# Side-chain substitutions in a minibinder for a bacterial acetyltransferase

The target is a bacterial acetyltransferase of the isoleucine patch superfamily, possibly one domain of a larger protein. The site lies among the helices and loops near its N-terminus.

Target sequence: MNNLINRIHFDGILYLTNRVVSRIPSHMIRLFFYRYCLGLTIGTNSSIFMDAWFDSKKNFNLGKNSVINQNCRLDNRGSITIGENVSISSEVCILTADHDLQSCDFTGRLRPVNIEDYVFIGTRAMILPGVTLGKGCAVAAGAVVTKSVPPFTIVAGVPAKPIGMRQTNLQYRLSYRRLFY

Starting binder, 72 residues: GEIELTPEELRDARKVLKKYAPGRLSPKAKKRAEKILDKPKFTKEEFAEFAILMMAMFSPELRELLDEDDED

Here is the predicted structure of the unmutated complex.
């Protein structure tokens, strides 16, 4: 036991959390480890489903009554902040790191992603670094969001463009009660 | 500092252990995990042991490493 504990300490808790904890079929136990092993901030009545991948310890804040569905990649090296009553569908990719293509040194950079309250993100959407998804906006499945989205705006496509508006009086509270995963 | 499980977290951890430890953890490892879960507060050392044992139920690679350690 003690020798194994020392070996895991040297191998990095981030890797083990991504490879092992993400597959535990209890969301309460997964969130317990995400909070204590990765230092993630996760609000009440929120869920992160199985097979999530985090690129960093800390730098992640999930508000209450929000859900992140299966198989999402959450590149929190540049910080990810997610509000309340946000629904993120399966296989969504949120990036906060890239390279400056105009830099002669190919400089790496980190830019935060902010997802405000009542946002919906459809299956397999990609959110690029530095984007703010405004309150109540919706991202269609498969969209690639390259620029910030105004509140209550529906965007779709590659690159994502406005295609409509949502109602502005969103007052629902998300509640997901699936016991296993 | 110490890490404390809520009553709900403790109950769910016990359910997971009961359901998934058979055939995945040795009897010695299962008993150790059960003993750690007898109280809601963990020392740093107990948390590390608990974390490894919980992860080992879901990682064949970690189970293999754990078995090698216990055999010595």
């Amino acid at each position: 036991m003690n020798n194994l504990i020392n070996r895991i300490h040297f191998d990095g808790i981030l890797y083990l959390t991504n490879r092992v904890v993400s597959r535990i079929p209890s969301h309460m136990i997964r969130l317990f480890f995400y909070r204590y092993c990765l230092g993630l901030t996760i609000g009440t009545n929120s869920s992160i489903f199985m097979d999530a991948w985090f690129d960093s310890k800390k730098n992640f804040n999930l508000g209450k009554n929000s859900v992140i569905n299966q198989n999402c990649r959450l590149d929190n090296r540049g910080s990810i902040t997610i509000g309340e009553n946000v629904s993120i569908s399966s296989e969504v990719c949120i990036l906060t790191a890239d390279h400056d293509l105009q830099s002669c040194d190919f400089t790496g950079r980190l830019r935060p992603v902010n997802i405000e309250d009542y946002v919906f993100i459809g299956t397999r959407a990609m959110i690029l670094p530095g984007v703010t998804l405004g309150k109540g906006c919706a991202v269609a499945a498969g969209a690639v969001v390259t620029k910030s989205v105004p509140p209550f705006t529906i965007v779709a496509g590659v690159p994502a463009k406005p295609i409509g508006m949502r109602q502005t009086n969103l007052q629902y509270r998300l509640s997901y009660r699936r016991l296993f995963y | 500092g110490e890490i404390e499980l809520t009553p709900e977290e403790l109950r769910d951890a016990r359910k997971v252990l009961k359901k998934y430890a058979p055939g995945r953890l040795s009897p010695k490892a299962k008993k150790r995990a059960e003993k750690i879960l007898d109280k809601p507060k963990f020392t740093k050392e107990e948390f590390a042991e608990f974390a490894i044992l919980m992860m080992a139920m879901f990682s064949p690679e970690l189970r293999e490493l754990l078995d090698e350690d216990d055999e010595d």

Every structure and outcome here is a computed prediction, and none has been measured. Each candidate is made from, and compared with, the parent, meaning the best design so far.

## 1. Phe58→Arg

Binder Phe58 sits in helix 3. Its contacts are unknown because the starting design cannot be placed reliably on the target. Carrying Arg58, the binder is predicted to bind less readily. Its placement remains uncertain, so no contact explains the decline, and Phe58 stays.

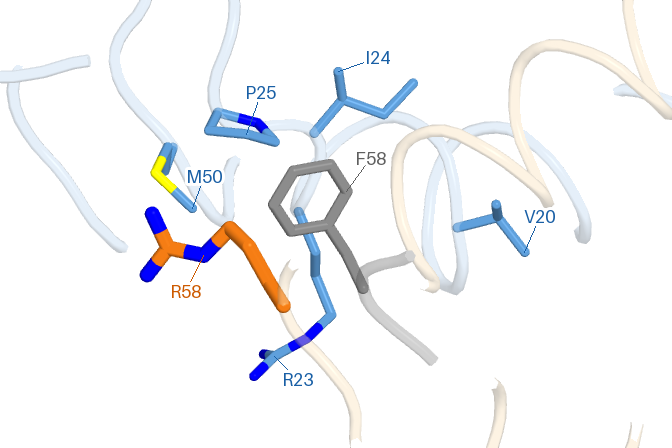
Phe58→Arg with target Val20, Arg23, Ile24, Pro25 and Met50, showing the old side chain in gray, the new one in orange and the target in blue. The close-ups each come from a single predicted structure, whose polar contacts are dashed; the text goes by what most predictions agree on, which may be fewer bonds.

## 2. Asp12→Glu

Binder Asp12, in helix 1, likewise has no reliable contacts. The Glu12 variant is predicted to be a far better binder and becomes the parent.

The binder now has a well-defined placement, with Glu12 hydrogen-bonding to target Ser26 and resting against Ser26, Met28 and Ile29. The extra methylene probably lets the carboxylate reach the serine while adding nonpolar surface beside the two hydrophobic residues.

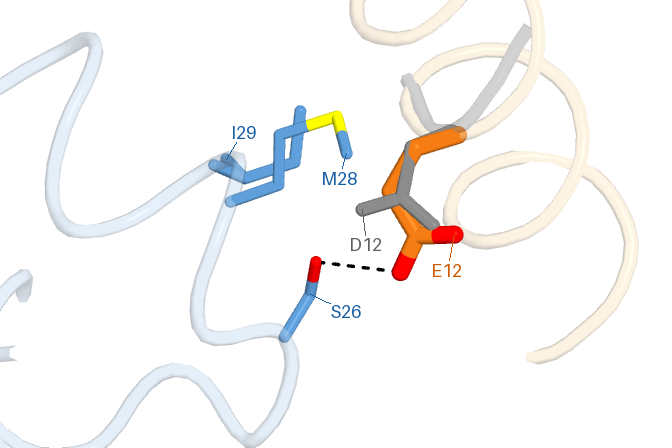
Asp12→Glu with target Ser26, Met28 and Ile29.

## 3. Glu4→Asn and Glu9→Ile

Binder Glu4, in the opening loop, grazes target Tyr36, while Glu9 in helix 1 lies against target Met28. The paired change seems to hurt predicted binding and is dropped.

Asn4 still grazes Tyr36, and Ile9 meets both Met28 and Phe32. However, binder Ile3, Glu8 and Phe47 lose their contacts with target Phe32, Met28 and Cys37, respectively. The local gain may come at the cost of the surrounding fit, though neither substitution can be blamed individually.

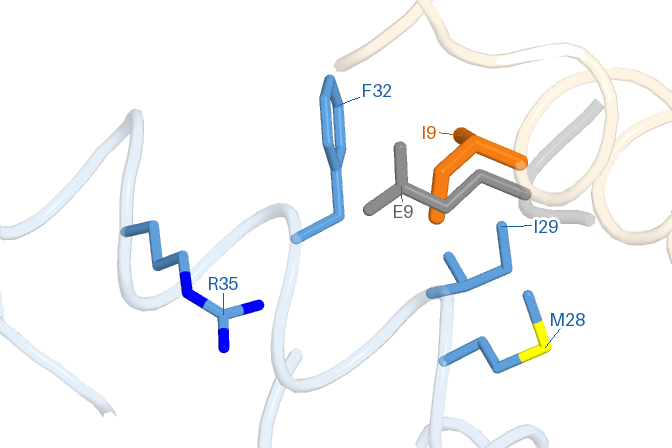
Glu9→Ile with target Met28, Ile29, Phe32 and Arg35.

## 4. Ala13→Ser

Binder Ala13, in helix 1, lightly touches target Ile29. With serine here, the binder is expected to bind less readily, so alanine stays.

Ser13 makes the same faint contact, which leaves the loss unexplained. Serine's weaker helix preference, or its hydroxyl beside a hydrocarbon side chain, may contribute.

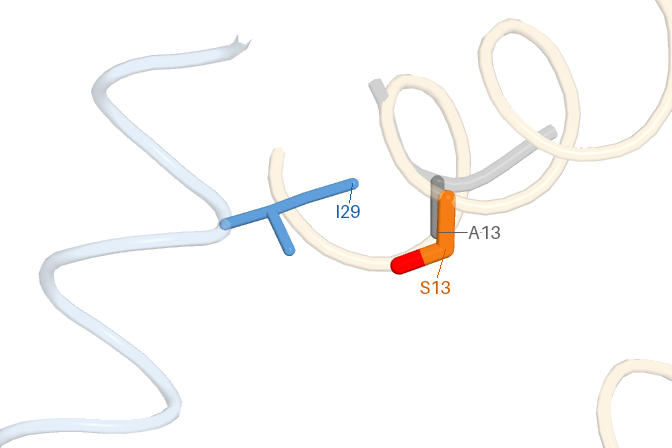
Ala13→Ser with target Ile29.

## 5. Phe50→Tyr

Binder Phe50, in helix 3, rests against target Phe33. The tyrosine variant is modelled as a far worse binder than the parent and is set aside.

Tyr50 still meets Phe33, so the contacts alone do not account for the drop. The position may tolerate polarity poorly, since burying a hydroxyl without a hydrogen-bond partner is costly.

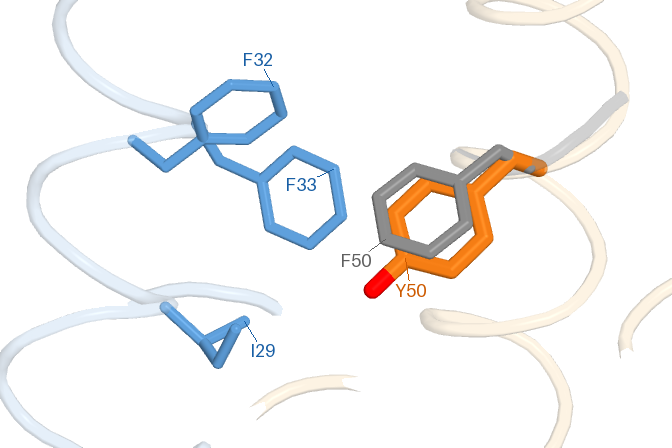
Phe50→Tyr with target Ile29, Phe32 and Phe33.

## 6. Met55→Leu

Binder Met55 reaches from helix 3 to target Val20 and Val21. The change seems to hurt predicted binding badly, and Met55 is retained.

The complex no longer has a dependable arrangement. Both residues are hydrophobic, so shape is the likely issue: methionine is long and flexible, whereas the shorter, branched leucine may fit poorly against the two valines.

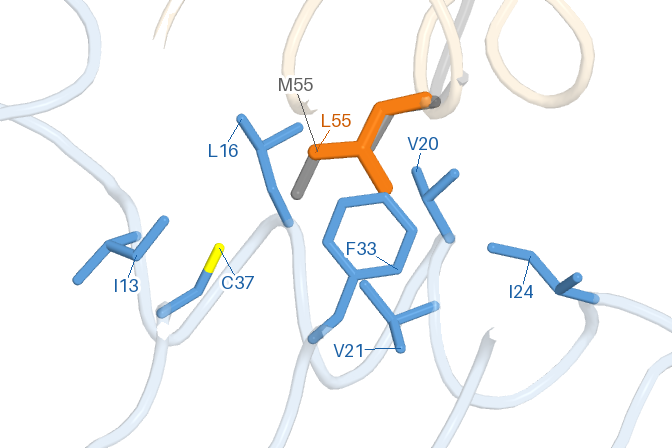
Met55→Leu with target Leu16, Val20, Val21, Ile24 and Phe33 among the residues drawn.

## 7. Glu12→Arg and Phe47→Met

Binder Glu12 holds the hydrogen bond to target Ser26 and touches Met28 and Ile29. Phe47, in helix 3, contacts target Phe32, Phe33, Tyr36 and Cys37. With both replaced, the binder is predicted to bind much less readily, and the parent stands.

The candidate cannot be positioned with confidence. Arginine reverses the charge at position 12, and methionine removes a ring from an aromatic cluster. Either could be responsible, or both.

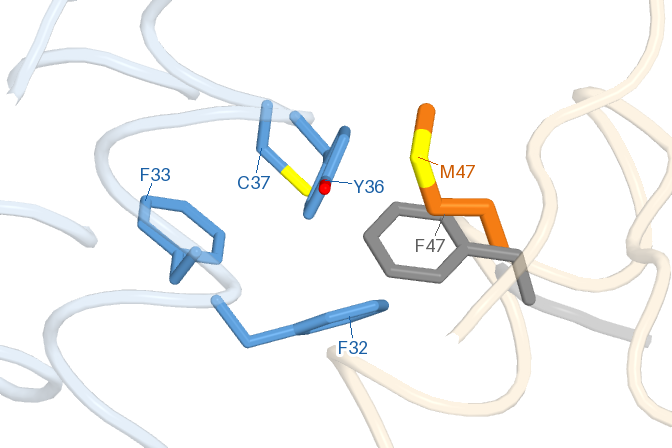
Phe47→Met with target Phe32, Phe33, Tyr36 and Cys37.

## 8. Leu5→Phe and Glu49→Met

Binder Leu5, in the opening loop, lies against target Phe32, and Glu49 in helix 3 meets target Met1. This variant is a worse binder than the parent in the model and is discarded.

Both new residues keep those partners, and binder Met55 gains target Leu16. But binder Ile52 and Leu53 lose Met1, and Asp69 loses its hydrogen bond to the backbone of target Leu4. A looser hold on the target's N-terminus may explain the result, although it cannot be traced to one substitution.

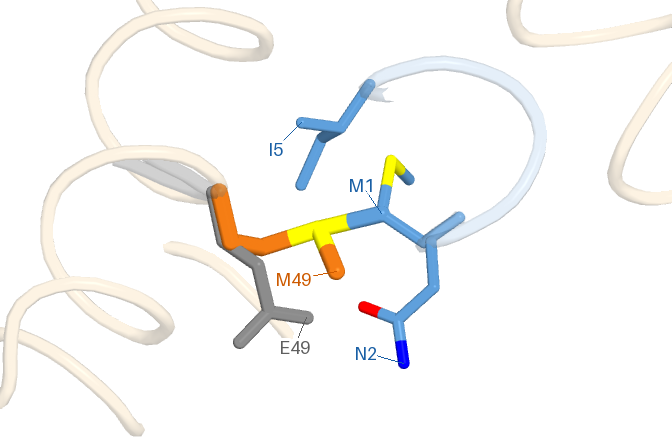
Glu49→Met with target Met1, Asn2 and Ile5.

## 9. Tyr20→Asp

Binder Tyr20, in helix 1, sits against target Pro25. The change appears to hurt predicted binding severely, so tyrosine stays.

No reliable binding position remains. Aromatic rings stack well against proline, and a short, charged aspartate probably cannot replace that broad surface.

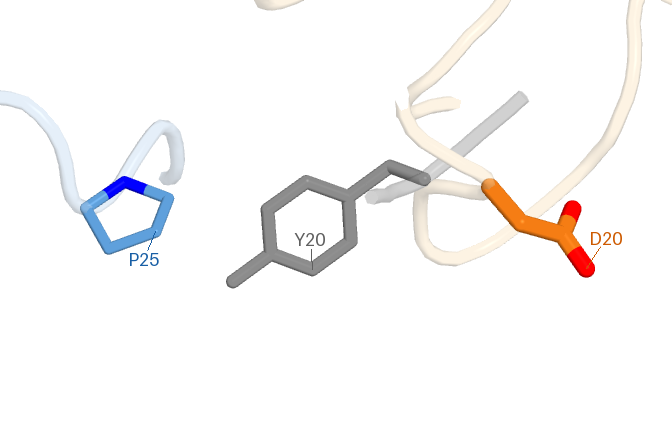
Tyr20→Asp with target Pro25.

## 10. Leu65→Met and Asp69→Phe

Both binder residues are in helix 4. Leu65 contacts target Leu4, while Asp69 touches Asn3 and Leu4 and hydrogen-bonds to the backbone of Met1 and Leu4. With the pair installed, the binder is expected to bind less readily, and neither is kept.

Met65 still meets Leu4, and Phe69 lies against Asn3, Leu4 and Arg7, but the hydrogen bonds are gone. A carboxylate suits the exposed backbone amides at the start of a helix, which a phenyl ring cannot satisfy. That is a plausible cause, though Met65 may also contribute.

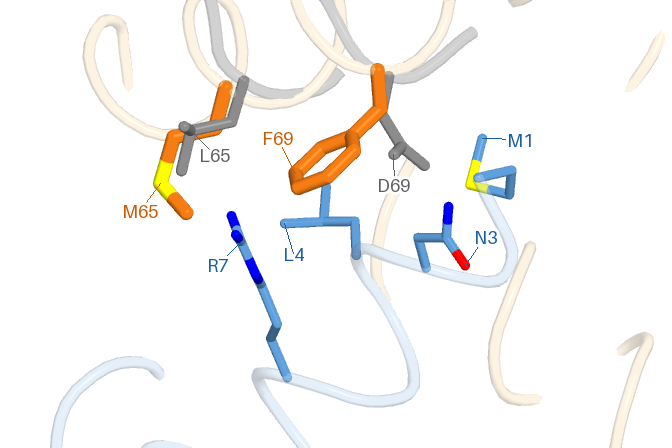
Asp69→Phe and Leu65→Met with target Met1, Asn3, Leu4 and Arg7.

## 11. Phe50→Lys

In the parent, binder Phe50 still rests against target Phe33. The lysine variant is predicted to be a far worse binder and is dropped.

Its placement on the target becomes uncertain. Together with the tyrosine result, this suggests that position 50 needs a nonpolar side chain, with neither a hydroxyl nor a charge at its tip.

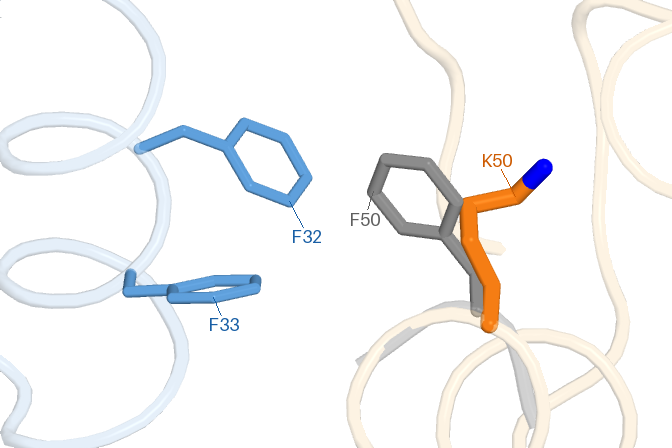
Phe50→Lys with target Phe32 and Phe33.

## 12. Glu4→Tyr

Binder Glu4 makes only glancing contact with target Tyr36. The change seems to help predicted binding, and this candidate becomes the parent.

Tyr4 brushes both Phe32 and Tyr36. A ring may suit the edge of this aromatic patch better than a carboxylate does, but such light contacts explain the gain only in part.

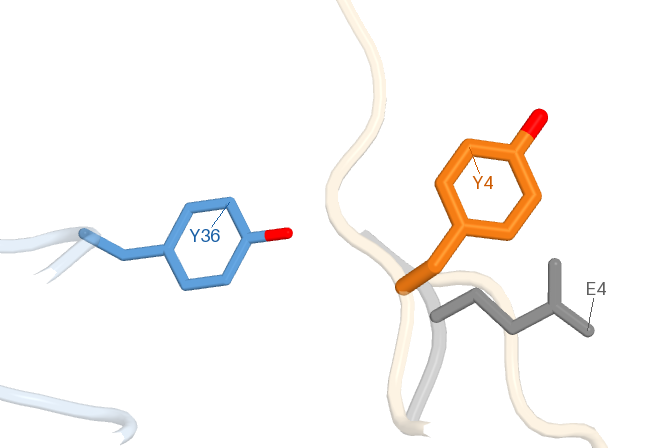
Glu4→Tyr with target Tyr36.

## 13. Ala51→Trp

Binder Ala51, in helix 3, sits against target Phe33. Carrying tryptophan here, the binder is predicted to bind far less readily, so alanine remains.

Trp51 reaches Ile29, Phe32 and Phe33, and binder Glu9 gains Phe32. Meanwhile, binder Phe47, Phe50 and Met54 all lose Phe33. The bulky indole probably acts as a wedge where alanine lets its neighbours close around the target's ring.

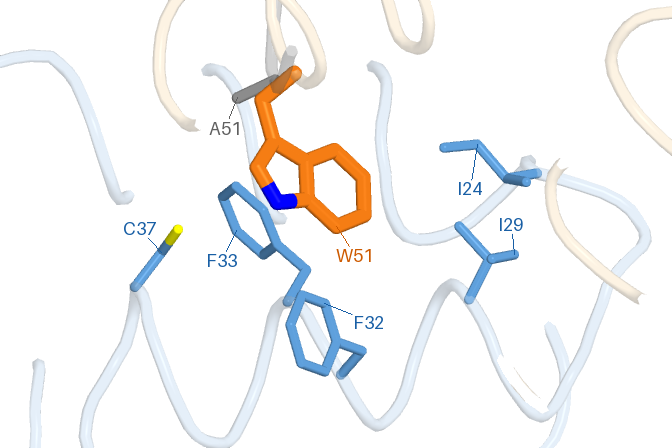
Ala51→Trp with target Ile24, Ile29, Phe32, Phe33 and Cys37.

## 14. Val16→Leu

Binder Val16, in helix 1, just reaches target Ser26 and Ile29. The leucine variant is modelled as about as good a binder as the parent, which stays in place.

Leu16 makes fuller contact with both residues and binder Glu9 gains Phe32, but binder Met54 loses Ile29. The gains and the loss may roughly cancel.

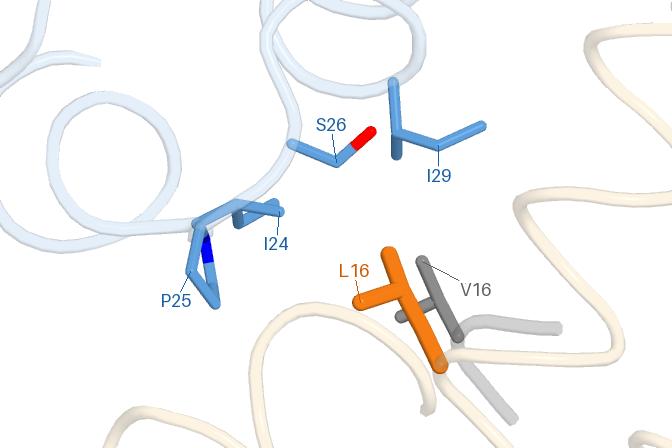
Val16→Leu with target Ile24, Pro25, Ser26 and Ile29.

## 15. Ala48→Arg and Leu53→Trp

In binder helix 3, Ala48 touches target Ile5 and Phe10, and Leu53 touches target Met1. The double change seems to hurt predicted binding and is not carried forward.

Arg48 keeps only Phe10, and Trp53 meets Ile5 instead of Met1. Binder Glu49 and Ile52 also lose Met1, and Ile52 loses Leu4. The added bulk likely displaces the target's N-terminal segment, though each substitution's share is unknown.

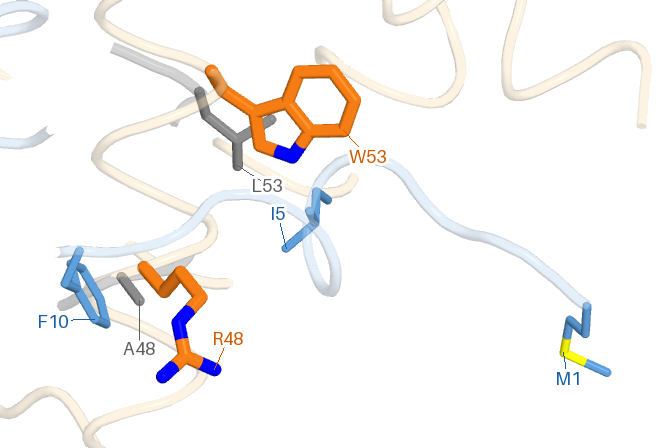
Ala48→Arg and Leu53→Trp with target Met1, Ile5 and Phe10.

## 16. Leu5→Met and Lys15→Arg

Binder Leu5 lies against target Phe32, while Lys15 in helix 1 has no consistent target contact. With both substitutions, the binder is predicted to bind more readily and becomes the parent.

Met5 keeps Phe32 and Arg15 skims target Pro25 and Ser26, while binder Asp69 loses its contact and hydrogen bond with target Asn3. Flexible methionine may settle better against the ring, or arginine may extend the interface. The contacts give no clear explanation, and neither substitution earns the credit alone.

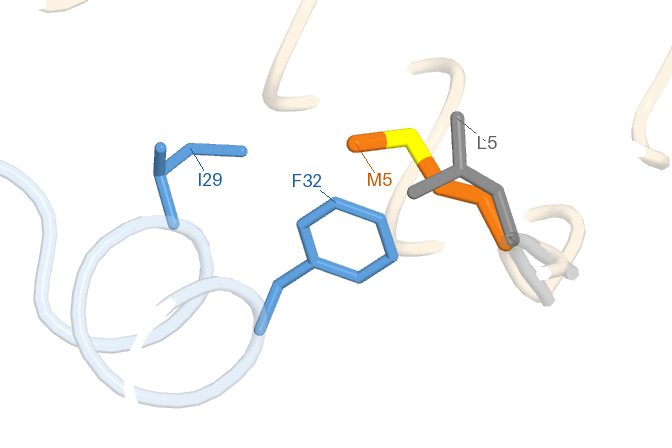
Leu5→Met with target Ile29 and Phe32.

## The best design

Candidate 16 is the best overall, carrying Glu4→Tyr, Leu5→Met, Asp12→Glu and Lys15→Arg. It has a confidently modelled interface and is predicted to bind far better than the starting design.

Final sequence: GEIYMTPEELREARRVLKKYAPGRLSPKAKKRAEKILDKPKFTKEEFAEFAILMMAMFSPELRELLDEDDED

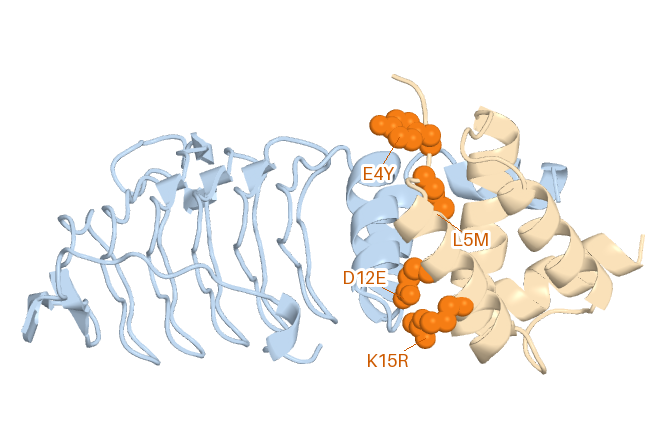
The final complex, with the target in pale blue, the binder in pale orange and the side chains that differ from the start as orange spheres.

## What this target wants

The predictions favor a closely fitted hydrophobic face on binder helix 3. Phe47, Phe50, Ala51 and Met54 surround target Phe33, with a nonpolar ring preferred at position 50 and a small side chain at 51. Flexible Met55 meets target Val20 and Val21, and Phe58 covers Ile24 and Pro25. Binder Ala48, Glu49, Ile52, Leu53, Leu65 and Leu66 hold the target's N-terminal segment.

Around that face, the modelled interface has a few well-placed acids. Binder Glu12 hydrogen-bonds to target Ser26, Glu9 forms a salt bridge with Arg35, and Asp69 binds the backbone of Met1 and Leu4. Aromatic side chains are favored at binder position 20, against target Pro25, and at position 4, near Phe32 and Tyr36, where Ile3, Met5 and Phe42 add nonpolar cover.

The predictions disfavor polar groups at binder positions 13 and 50, leucine at 55, aspartate at 12 or 20, and bulk at 51 or at 48 and 53 together. A side chain's new contacts tend to bring no predicted benefit when its neighbours lose theirs.